# Mutating a minibinder against ribosomal protein uL10

The target is large ribosomal subunit protein uL10 from Bacillota.

Target sequence: MAVTTQKQAIVAQMKENLSEAKGAVLVGYHGLTVAQVTDLRRKFLAEDVEYKVIKNTLTRIAVNELGIEGFAEHLEGPTALAISKTDAVAPARIIENFIKDTKTEAIDVKVGLVEGKLINADEVKALAKLPNREGMLSMLLSVLQAPIRNVAYAVKAVSEAKDETVA

Starting binder: SVEEELRALRLFFMILVRIGREDPEYRRRVRRTFREYYRRLEREGDEEAERIMEILREMLRRLQ

Computed backbone of the complex, before any changes:
């Protein structure tokens, strides 16, 4: 498998983007309408999230060189990557809200990255329901003032963001 | 399940840590809150509290 200068540049750019990311979400897509793609890209642009259709072969090289275990196995079929260098939650929130609002099955979450760690699709869904920076700090502080068994209160709040009721 | 709840809590704490790495004022508030929560959990002393304390120890190391 030959690597050209153009392919080397793509791999290098992907490595840079992933290493600088605060949050990223890998999605599979099929059958999004032009209107849906336009709307989704506008939402990403509004929050400075880069959404890009990716080449799985080159992306696999990039993640392997960065040592991100477990990511490459999800690089199958038509894929795109949403990356934020400023907000760990925004990629997940935008994608999950889009799926919820449009009821589409044309885009599905495969995995995410937070602080360089792989998170599964259920964790991405949970991440999407977290509030902004100030809300997150407020939610953390509420742990200190919650009724007895503060653990249950904090865990339940985050756990309710997971889709445990779908089954 | 308890395991799913702990994974969700860990994810929440990891996001707070990530923000704190880029914002020293935020980091200080998160670190102080983690330490205070740890002390409250120490007083509880049950198995669930110990599991959360383990997560907090990991998060505090990441904040240093």
């Amino acid at each position: 498998m030959a690597v050209t200068t153009q392919k080397q540049a793509i791999v290098a750019q992907m490595k840079e983007n992933l290493s600088e990311a605060k949050g990223a979400v890998l999605v599979g897509y099929h059958g999004l309408t032009v209107a849906q793609v336009t709307d989704l890209r506008r939402k990403f642009l509004a929050e400075d999230v880069e959404y890009k259709v990716i080449k799985n072969t080159l992306t696999r090289i990039a993640v392997n060189e960065l040592g991100i275990e477990g990511f490459a196995e999800h690089l199958e079929g038509p894929t795109a990557l949403a990356i934020s260098k400023t907000d760990a939650v925004a990629p997940a929130r935008i994608i999950e809200n889009f799926i919820k609002d449009t009821k589409t099955e044309a885009i599905d979450v495969k995995v995410g990255l937070v602080e360089g760690k792989l998170i599964n699709a259920d964790e991405v869904k949970a991440l999407a329901k977290l509030p902004n920076r100030e809300g997150m700090l407020s939610m953390l502080l509420s742990v200190l003032q919650a009724p007895i068994r503060n653990v249950a209160y904090a865990v339940k709040a985050v756990s309710e963001a997971k889709d445990e009721t779908v089954a | 399940s308890v395991e799913e709840e702990l994974r969700a809590l860990r994810l929440f704490f990891m996001i707070l840590v990530r923000i704190g790495r880029e914002d020293p004022e935020y980091r200080r508030r998160v670190r102080r809150t983690f330490r205070e929560y740890y002390r409250r959990l120490e007083r509880e002393g049950d198995e669930e509290a110990e599991r959360i304390m383990e997560i907090l120890r990991e998060m505090l190391r990441r904040l240093q």

Nothing here was measured in a lab: every structure and every effect is a computer prediction.

## Phe12 to Arg, Glu44 to Phe

Phe12, on the binder's first helix, nestles against the target's Leu130, Met136, Met139 and Leu140. Glu44, on the second helix, has no consistent partner. With both mutations, the predicted complex is far looser than with the starting design.

The variant has no reliable placement on the target. A charge among those greasy side chains is a plausible cause, though the mutations cannot be separated. The starting design remains the incumbent, the best so far.

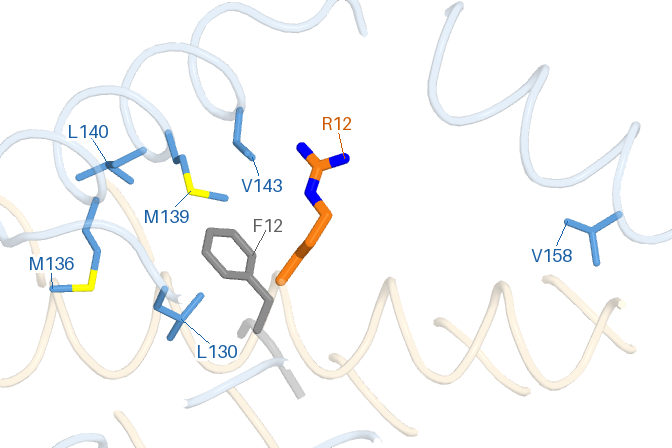
Phe12 to Arg beside target Leu130, Met136, Met139 and Leu140, with the old side chain gray, the new one orange and target residues blue. Here and below, any dashes link polar atoms that lie close in one sampled model; the description keeps to bonds found in a majority of the models.

## Asp23 to Thr, Phe34 to His

Asp23, in the loop after the binder's first helix, forms a salt bridge with target Arg133. Phe34, on the second helix, grazes target Leu140. These mutations are predicted to make the binder much less potent.

No dependable bound structure emerges, and both are dropped. Removing the charge pair or making a hydrophobic position more polar could each be responsible.

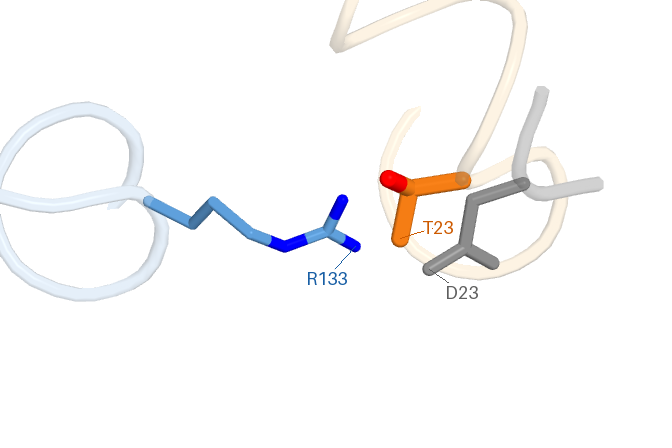
Asp23 to Thr near target Arg133, with the variant overlaid on the earlier design's pose.

## Arg40 to Lys

Arg40, on the binder's second helix, lightly brushes target Leu144 and Asn150. Predicted binding after the mutation to Lys is weaker.

Lysine keeps the positive charge, yet the binder's placement becomes uncertain. The sparse contacts do not explain why, and the incumbent stays.

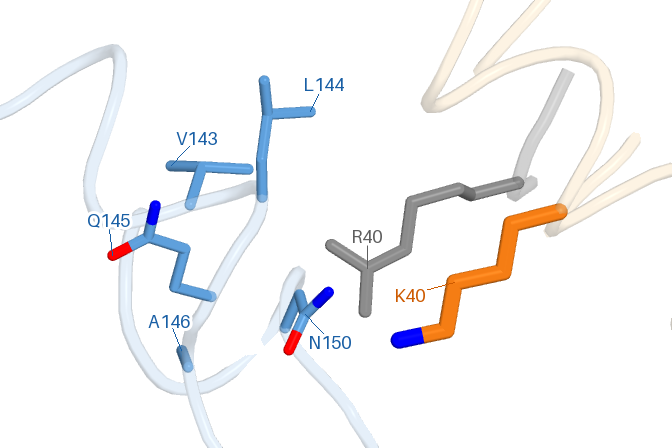
Arg40 to Lys near target Leu144 and Asn150, with the variant overlaid on the earlier design's pose.

## Val30 to Glu

Val30, also on the second helix, just reaches target Leu137 and Leu140. Applied to the incumbent, the mutation to Glu is predicted to disfavor binding.

The variant cannot be positioned reliably and is set aside. A carboxylate probably sits poorly beside leucines, which offer nothing to replace the water it would shed.

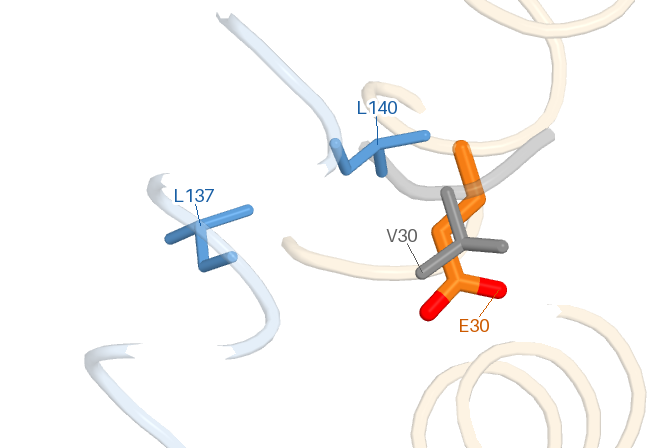
Val30 to Glu beside target Leu137 and Leu140.

## Arg18 to Ser, Thr33 to Ile

Arg18, on the binder's first helix, rests against target Glu115. Thr33, on the second, meets target Leu140, Leu141 and Leu144. The complex bearing both mutations is predicted to be far tighter than the incumbent's.

Ser18 hydrogen-bonds to Glu115, and Ile33 meets the same leucines. The binder shifts, bringing its Glu4 into a salt bridge with target Lys156 and its Glu5 against target Ala152 and Tyr153. Isoleucine plausibly suits the leucine patch better than polar threonine, but either mutation could contribute. Both carry forward.

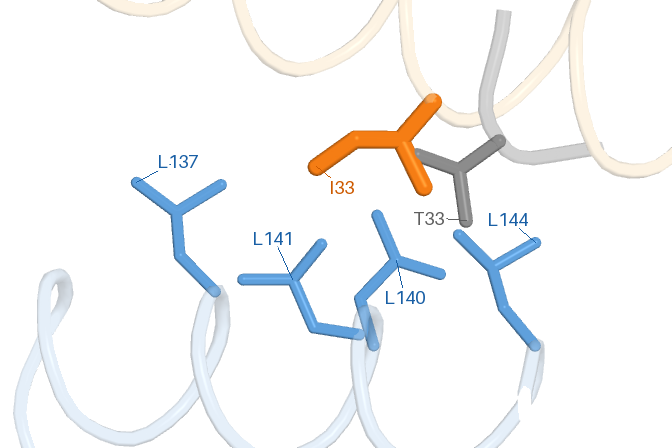
Thr33 to Ile among target Leu137, Leu140, Leu141 and Leu144.

## Arg40 to Lys, with Ser18 and Ile33 in place

In the new incumbent, Arg40 hydrogen-bonds to the backbone of target Val143, Leu144 and Ala146. Mutating it to Lys leaves the binder's predicted potency about the same.

Lys40 keeps the bonds to Leu144 and Ala146, which may be enough here, while binder Glu4 loses its bridge to target Lys156. The mutation is not kept, but it shows that one substitution can fare differently in different backgrounds.

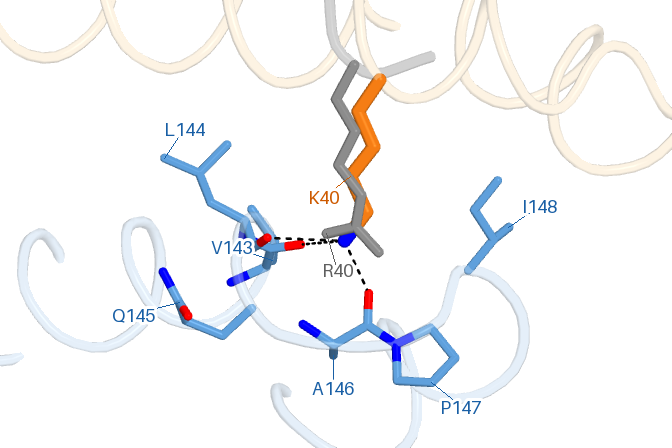
Arg40 to Lys beside target Val143, Leu144 and Ala146.

## Ala8 to Lys, Arg40 to Lys

Ala8, on the binder's first helix, has no lasting target contact in the incumbent, while Arg40 holds the target backbone around Leu144. Binding after both mutations to Lys is predicted to be stronger.

Lys8 forms a salt bridge with target Asp122 and leans on Ala126. Lys40 bonds to the backbone of target Leu144 and touches Ile148. Elsewhere, binder Leu11 gains target Ile119 and binder Ile52 gains target Val151, while some other contacts lapse. Since Lys40 alone was neutral, Lys8 probably supplies the gain by reaching a charge that alanine cannot. This variant becomes the incumbent.

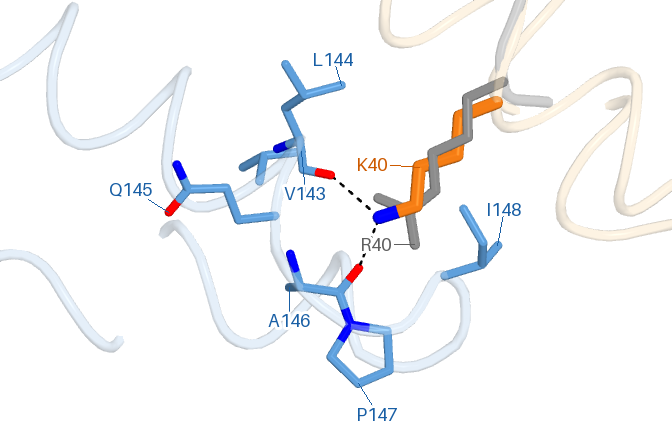
Arg40 to Lys near target Leu144, Ala146 and Ile148.

## Tyr26 to Ile, Glu44 to Lys

On the binder's second helix, Tyr26 lies against target Arg133 and Leu137 and hydrogen-bonds to the Arg133 backbone. Binder Glu44 now touches target Ile148 and pairs with Arg149. Together, the mutations are predicted to disfavor binding heavily.

Both new residues keep the packing partners, but the hydrogen bond and salt bridge vanish, as does binder Lys8's bridge to target Asp122. Losing the ring or placing a positive charge near Arg149 could each hurt. Neither mutation is kept.

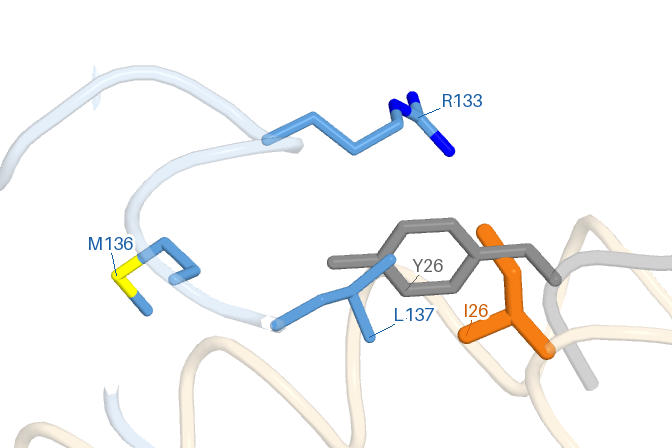
Tyr26 to Ile beside target Arg133, Met136 and Leu137.

## Leu11 to Glu, Tyr26 to Phe

Leu11, on the binder's first helix, tucks among target Val114, Ile119, Glu123 and Leu127. Binder Tyr26 contacts target Arg133 and Leu137. With these mutations, the modelled complex is much looser than the incumbent's.

The variant finds no trustworthy placement and is dropped. Glu11 is the likelier culprit on chemical grounds, since it brings a negative charge into a mostly hydrophobic site beside another glutamate.

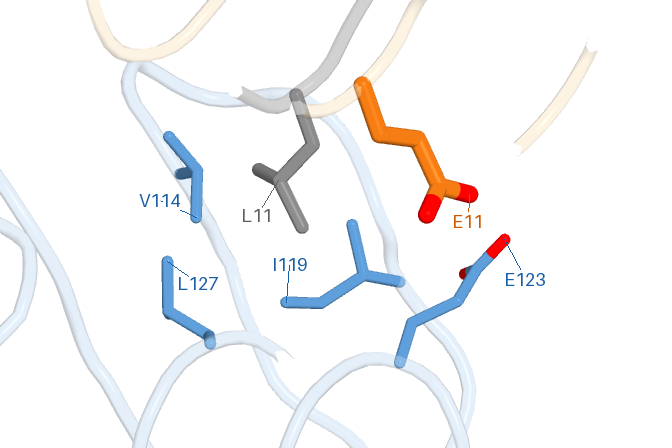
Leu11 to Glu among target Val114, Ile119, Glu123 and Leu127.

## Leu11 to Glu, Ile19 to Val

Leu11 occupies that same site, while Ile19, farther along the binder's first helix, touches target Arg133 and Met136. The pair of mutations is expected to render the binder far less potent.

Again the bound structure is uncertain, and the incumbent stands. Sharing Glu11 with the previous variant strengthens the suspicion against it, although neither tests it alone.

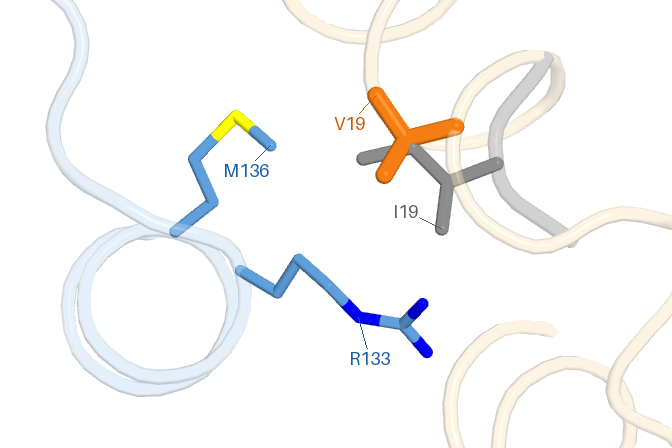
Ile19 to Val near target Arg133 and Met136, with the variant overlaid on the earlier design's pose.

## Asp23 to Tyr, Arg62 to Asn

The binder's loop residue Asp23 forms a salt bridge with target Arg133, and Arg62, on the third helix, skims target Glu115. Computed binding after these mutations is much weaker.

Tyr23 still touches Arg133 and hydrogen-bonds to it, while Asn62 has no regular partner. A neutral hydrogen bond is probably a poor substitute for the charge pair, though Asn62 may contribute. Both are discarded.

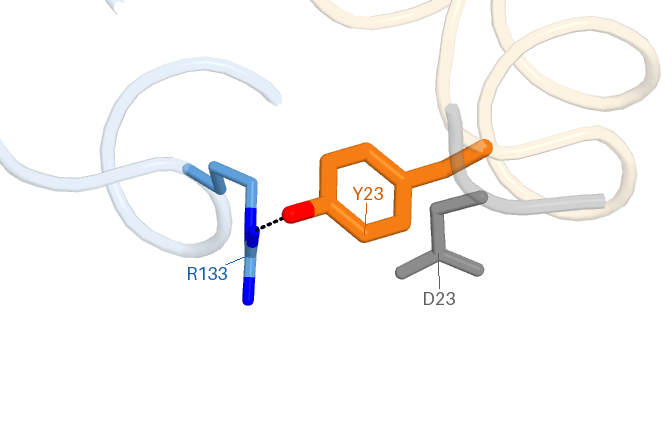
Asp23 to Tyr beside target Arg133.

## Tyr26 to Phe, Arg29 to Ile

Binder Tyr26 bonds to the backbone of target Arg133. One helical turn away, Arg29 pairs with target Glu134 and lies against Leu137. Applied to the incumbent, the mutations are predicted to be roughly neutral.

Phe26 keeps its packing without the hydrogen bond. Ile29 loses the salt bridge and scarcely reaches Leu137. Both effects may be small, or they may cancel. The incumbent is unchanged.

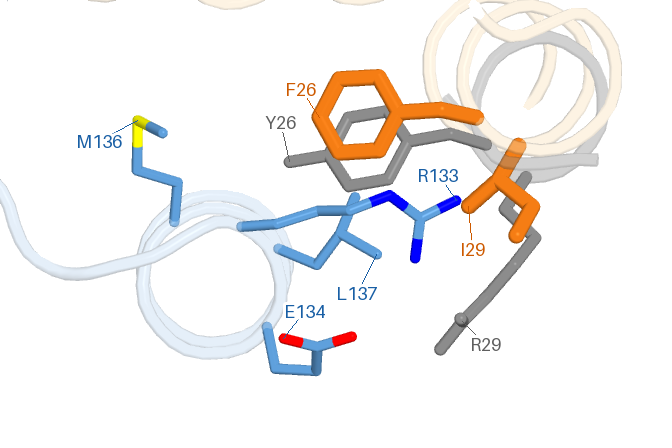
Tyr26 to Phe and Arg29 to Ile near target Arg133, Glu134 and Leu137.

## Ser18 to Arg, Glu48 to Gln

Binder Ser18 hydrogen-bonds to target Glu115, and Glu48, on the third helix, makes glancing contact with target Arg149. The predicted complex with both mutations is about as tight as the incumbent's.

Arg18 forms a salt bridge with Glu115 but also approaches the target's positive Lys22, perhaps offsetting the gain. That arginine can return hints that Ile33 drove the earlier improvement, although Gln48 clouds the comparison. Neither mutation carries forward.

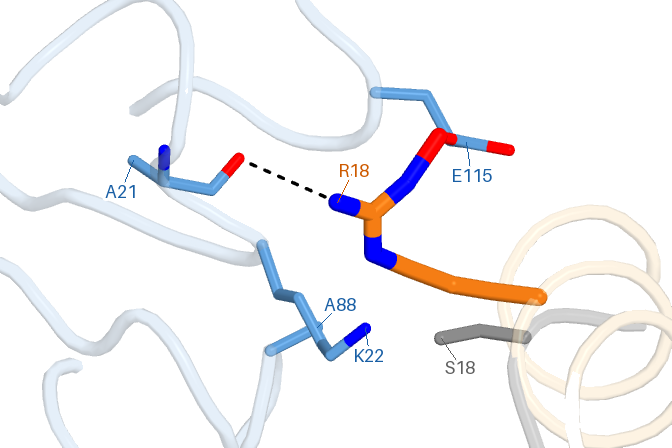
Ser18 to Arg near target Lys22 and Glu115.

## Met14 to Pro, Lys40 to Trp

Met14, within the binder's first helix, rests on target Glu115. Binder Lys40 bonds to the backbone of target Leu144 and touches Ile148. These mutations make the binder far less potent in the prediction.

Pro14 hardly meets the target, and Trp40 keeps Ile148 but loses the backbone bond. The binder shifts, and its Arg7 and Lys8 lose their salt bridges. Proline may distort the helix, and bulky tryptophan may fit poorly against the target loop. Both are dropped.

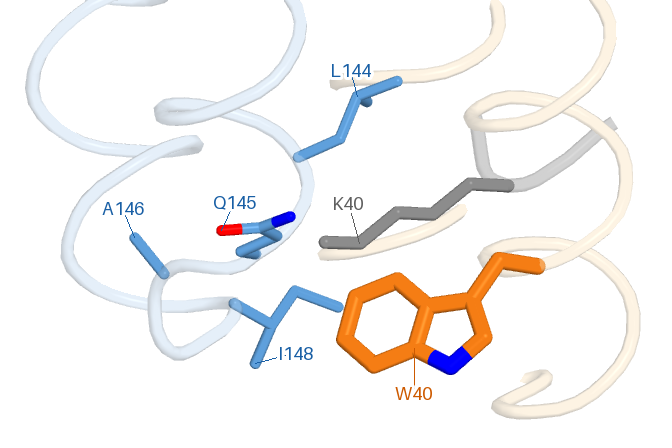
Lys40 to Trp beside target Leu144, Ala146 and Ile148.

## Ile19 to Tyr, Arg62 to His

Binder Ile19 sits against target Arg133 and Met136, while binder Arg62 only grazes target Glu115. Predicted binding after the two mutations is essentially the same.

Tyr19 retains Arg133 but not Met136, and His62 makes no consistent contact. Position 19 seems able to accommodate a ring without obvious benefit, so the incumbent stays.

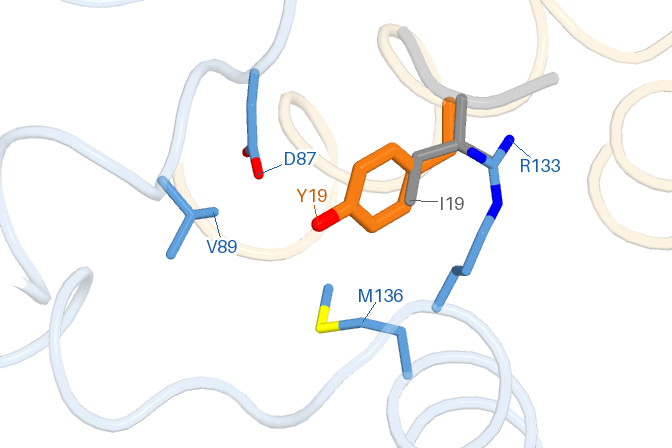
Ile19 to Tyr near target Val89, Arg133 and Met136.

## Tyr26 to Phe

Binder Tyr26 lays its ring against target Arg133 and Leu137 and hydrogen-bonds to the Arg133 backbone. Applied alone to the incumbent, the mutation to Phe is predicted to favor binding.

Phe26 keeps both packing partners and gives up the bond, so contacts alone do not explain the gain. Perhaps the hydroxyl never repaid the cost of leaving water. The result also suggests that Ile29 masked a benefit earlier. This variant becomes the incumbent.

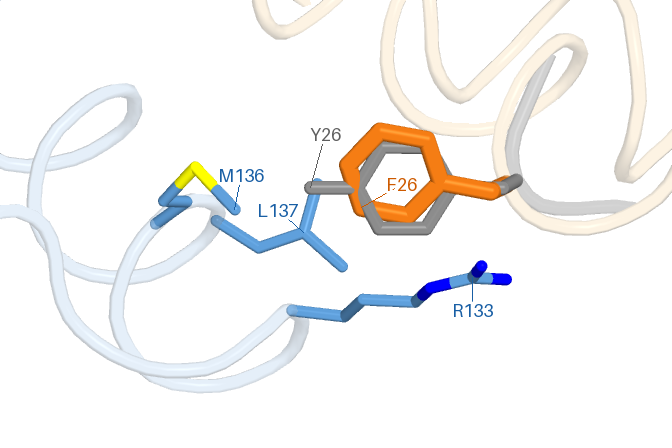
Tyr26 to Phe beside target Arg133, Met136 and Leu137.

## Leu9 to Lys, Val30 to Met

Leu9, on the binder's first helix, contacts target Val151, and binder Val30 brushes target Leu137 and Leu140. The complex bearing both mutations is expected to be looser than the incumbent's.

The binder shifts: Lys9 meets target Ala154, while Met30 remains marginal. Binder Arg7 and Lys8 lose their salt bridges, and binder Phe12 loses target Leu130, despite new packing by binder Leu6 and Phe13. Giving up a hydrophobic contact at position 9 may unsettle the helix, though Met30 could also matter. Neither is kept.

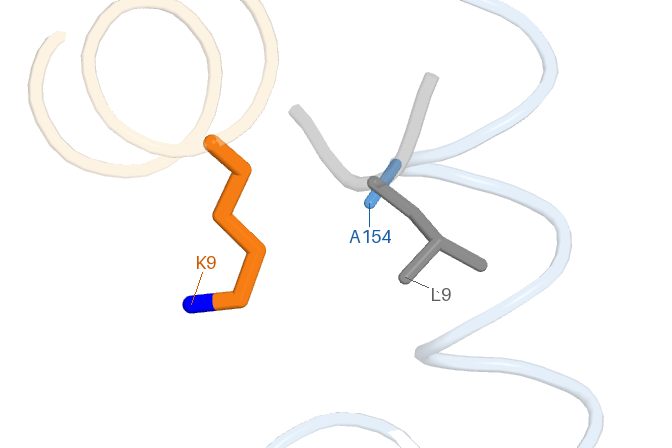
Leu9 to Lys near target Ala154, with the old binder overlaid on the new pose.

## The final design

The best design carries Ala8 to Lys, Arg18 to Ser, Tyr26 to Phe, Thr33 to Ile and Arg40 to Lys. It is predicted to bind far better than the start, with a confidently modelled interface.

Final binder: SVEEELRKLRLFFMILVSIGREDPEFRRRVRRIFREYYRKLEREGDEEAERIMEILREMLRRLQ

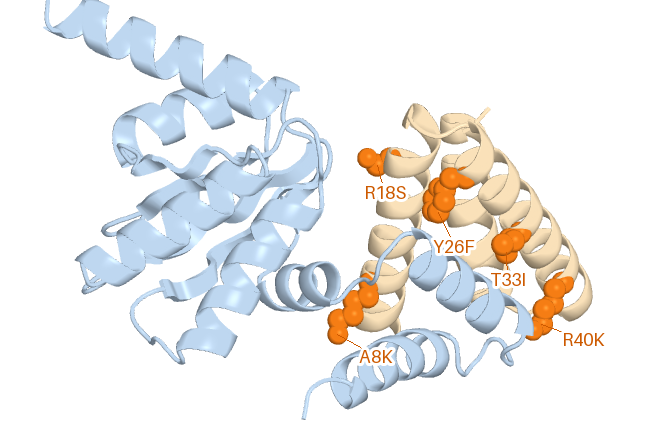
The whole final complex, with the target pale blue, the binder pale orange and side chains that differ from the start as orange spheres.

## What this target wants from a binder

The predictions favor a hydrophobic center. The binder's Leu11 fits among target Val114, Ile119 and Leu127, while its Phe12, Ile15 and Leu16 cover the patch around target Met136. On the second helix, they favor phenylalanine at 26, against target Arg133 and Leu137, and probably isoleucine at 33, against target Leu140, Leu141 and Leu144.

Around that center, they favor complementary charges: binder Lys8 for target Asp122, binder Asp23 for target Arg133 and probably binder Arg29 for target Glu134. Binder position 40 suits a long hydrogen-bond donor to the target backbone near Leu144, with lysine matching arginine once Ser18 and Ile33 are present. Binder positions 18, 19, 48 and 62 appear more forgiving.

The predictions argue against a charge at binder position 30. With less certainty, because the mutations came in pairs, they also discourage charges at 9, 11 and 12, proline in the first helix, tryptophan at 40, and removing Asp23, Glu44 or the ring at 26.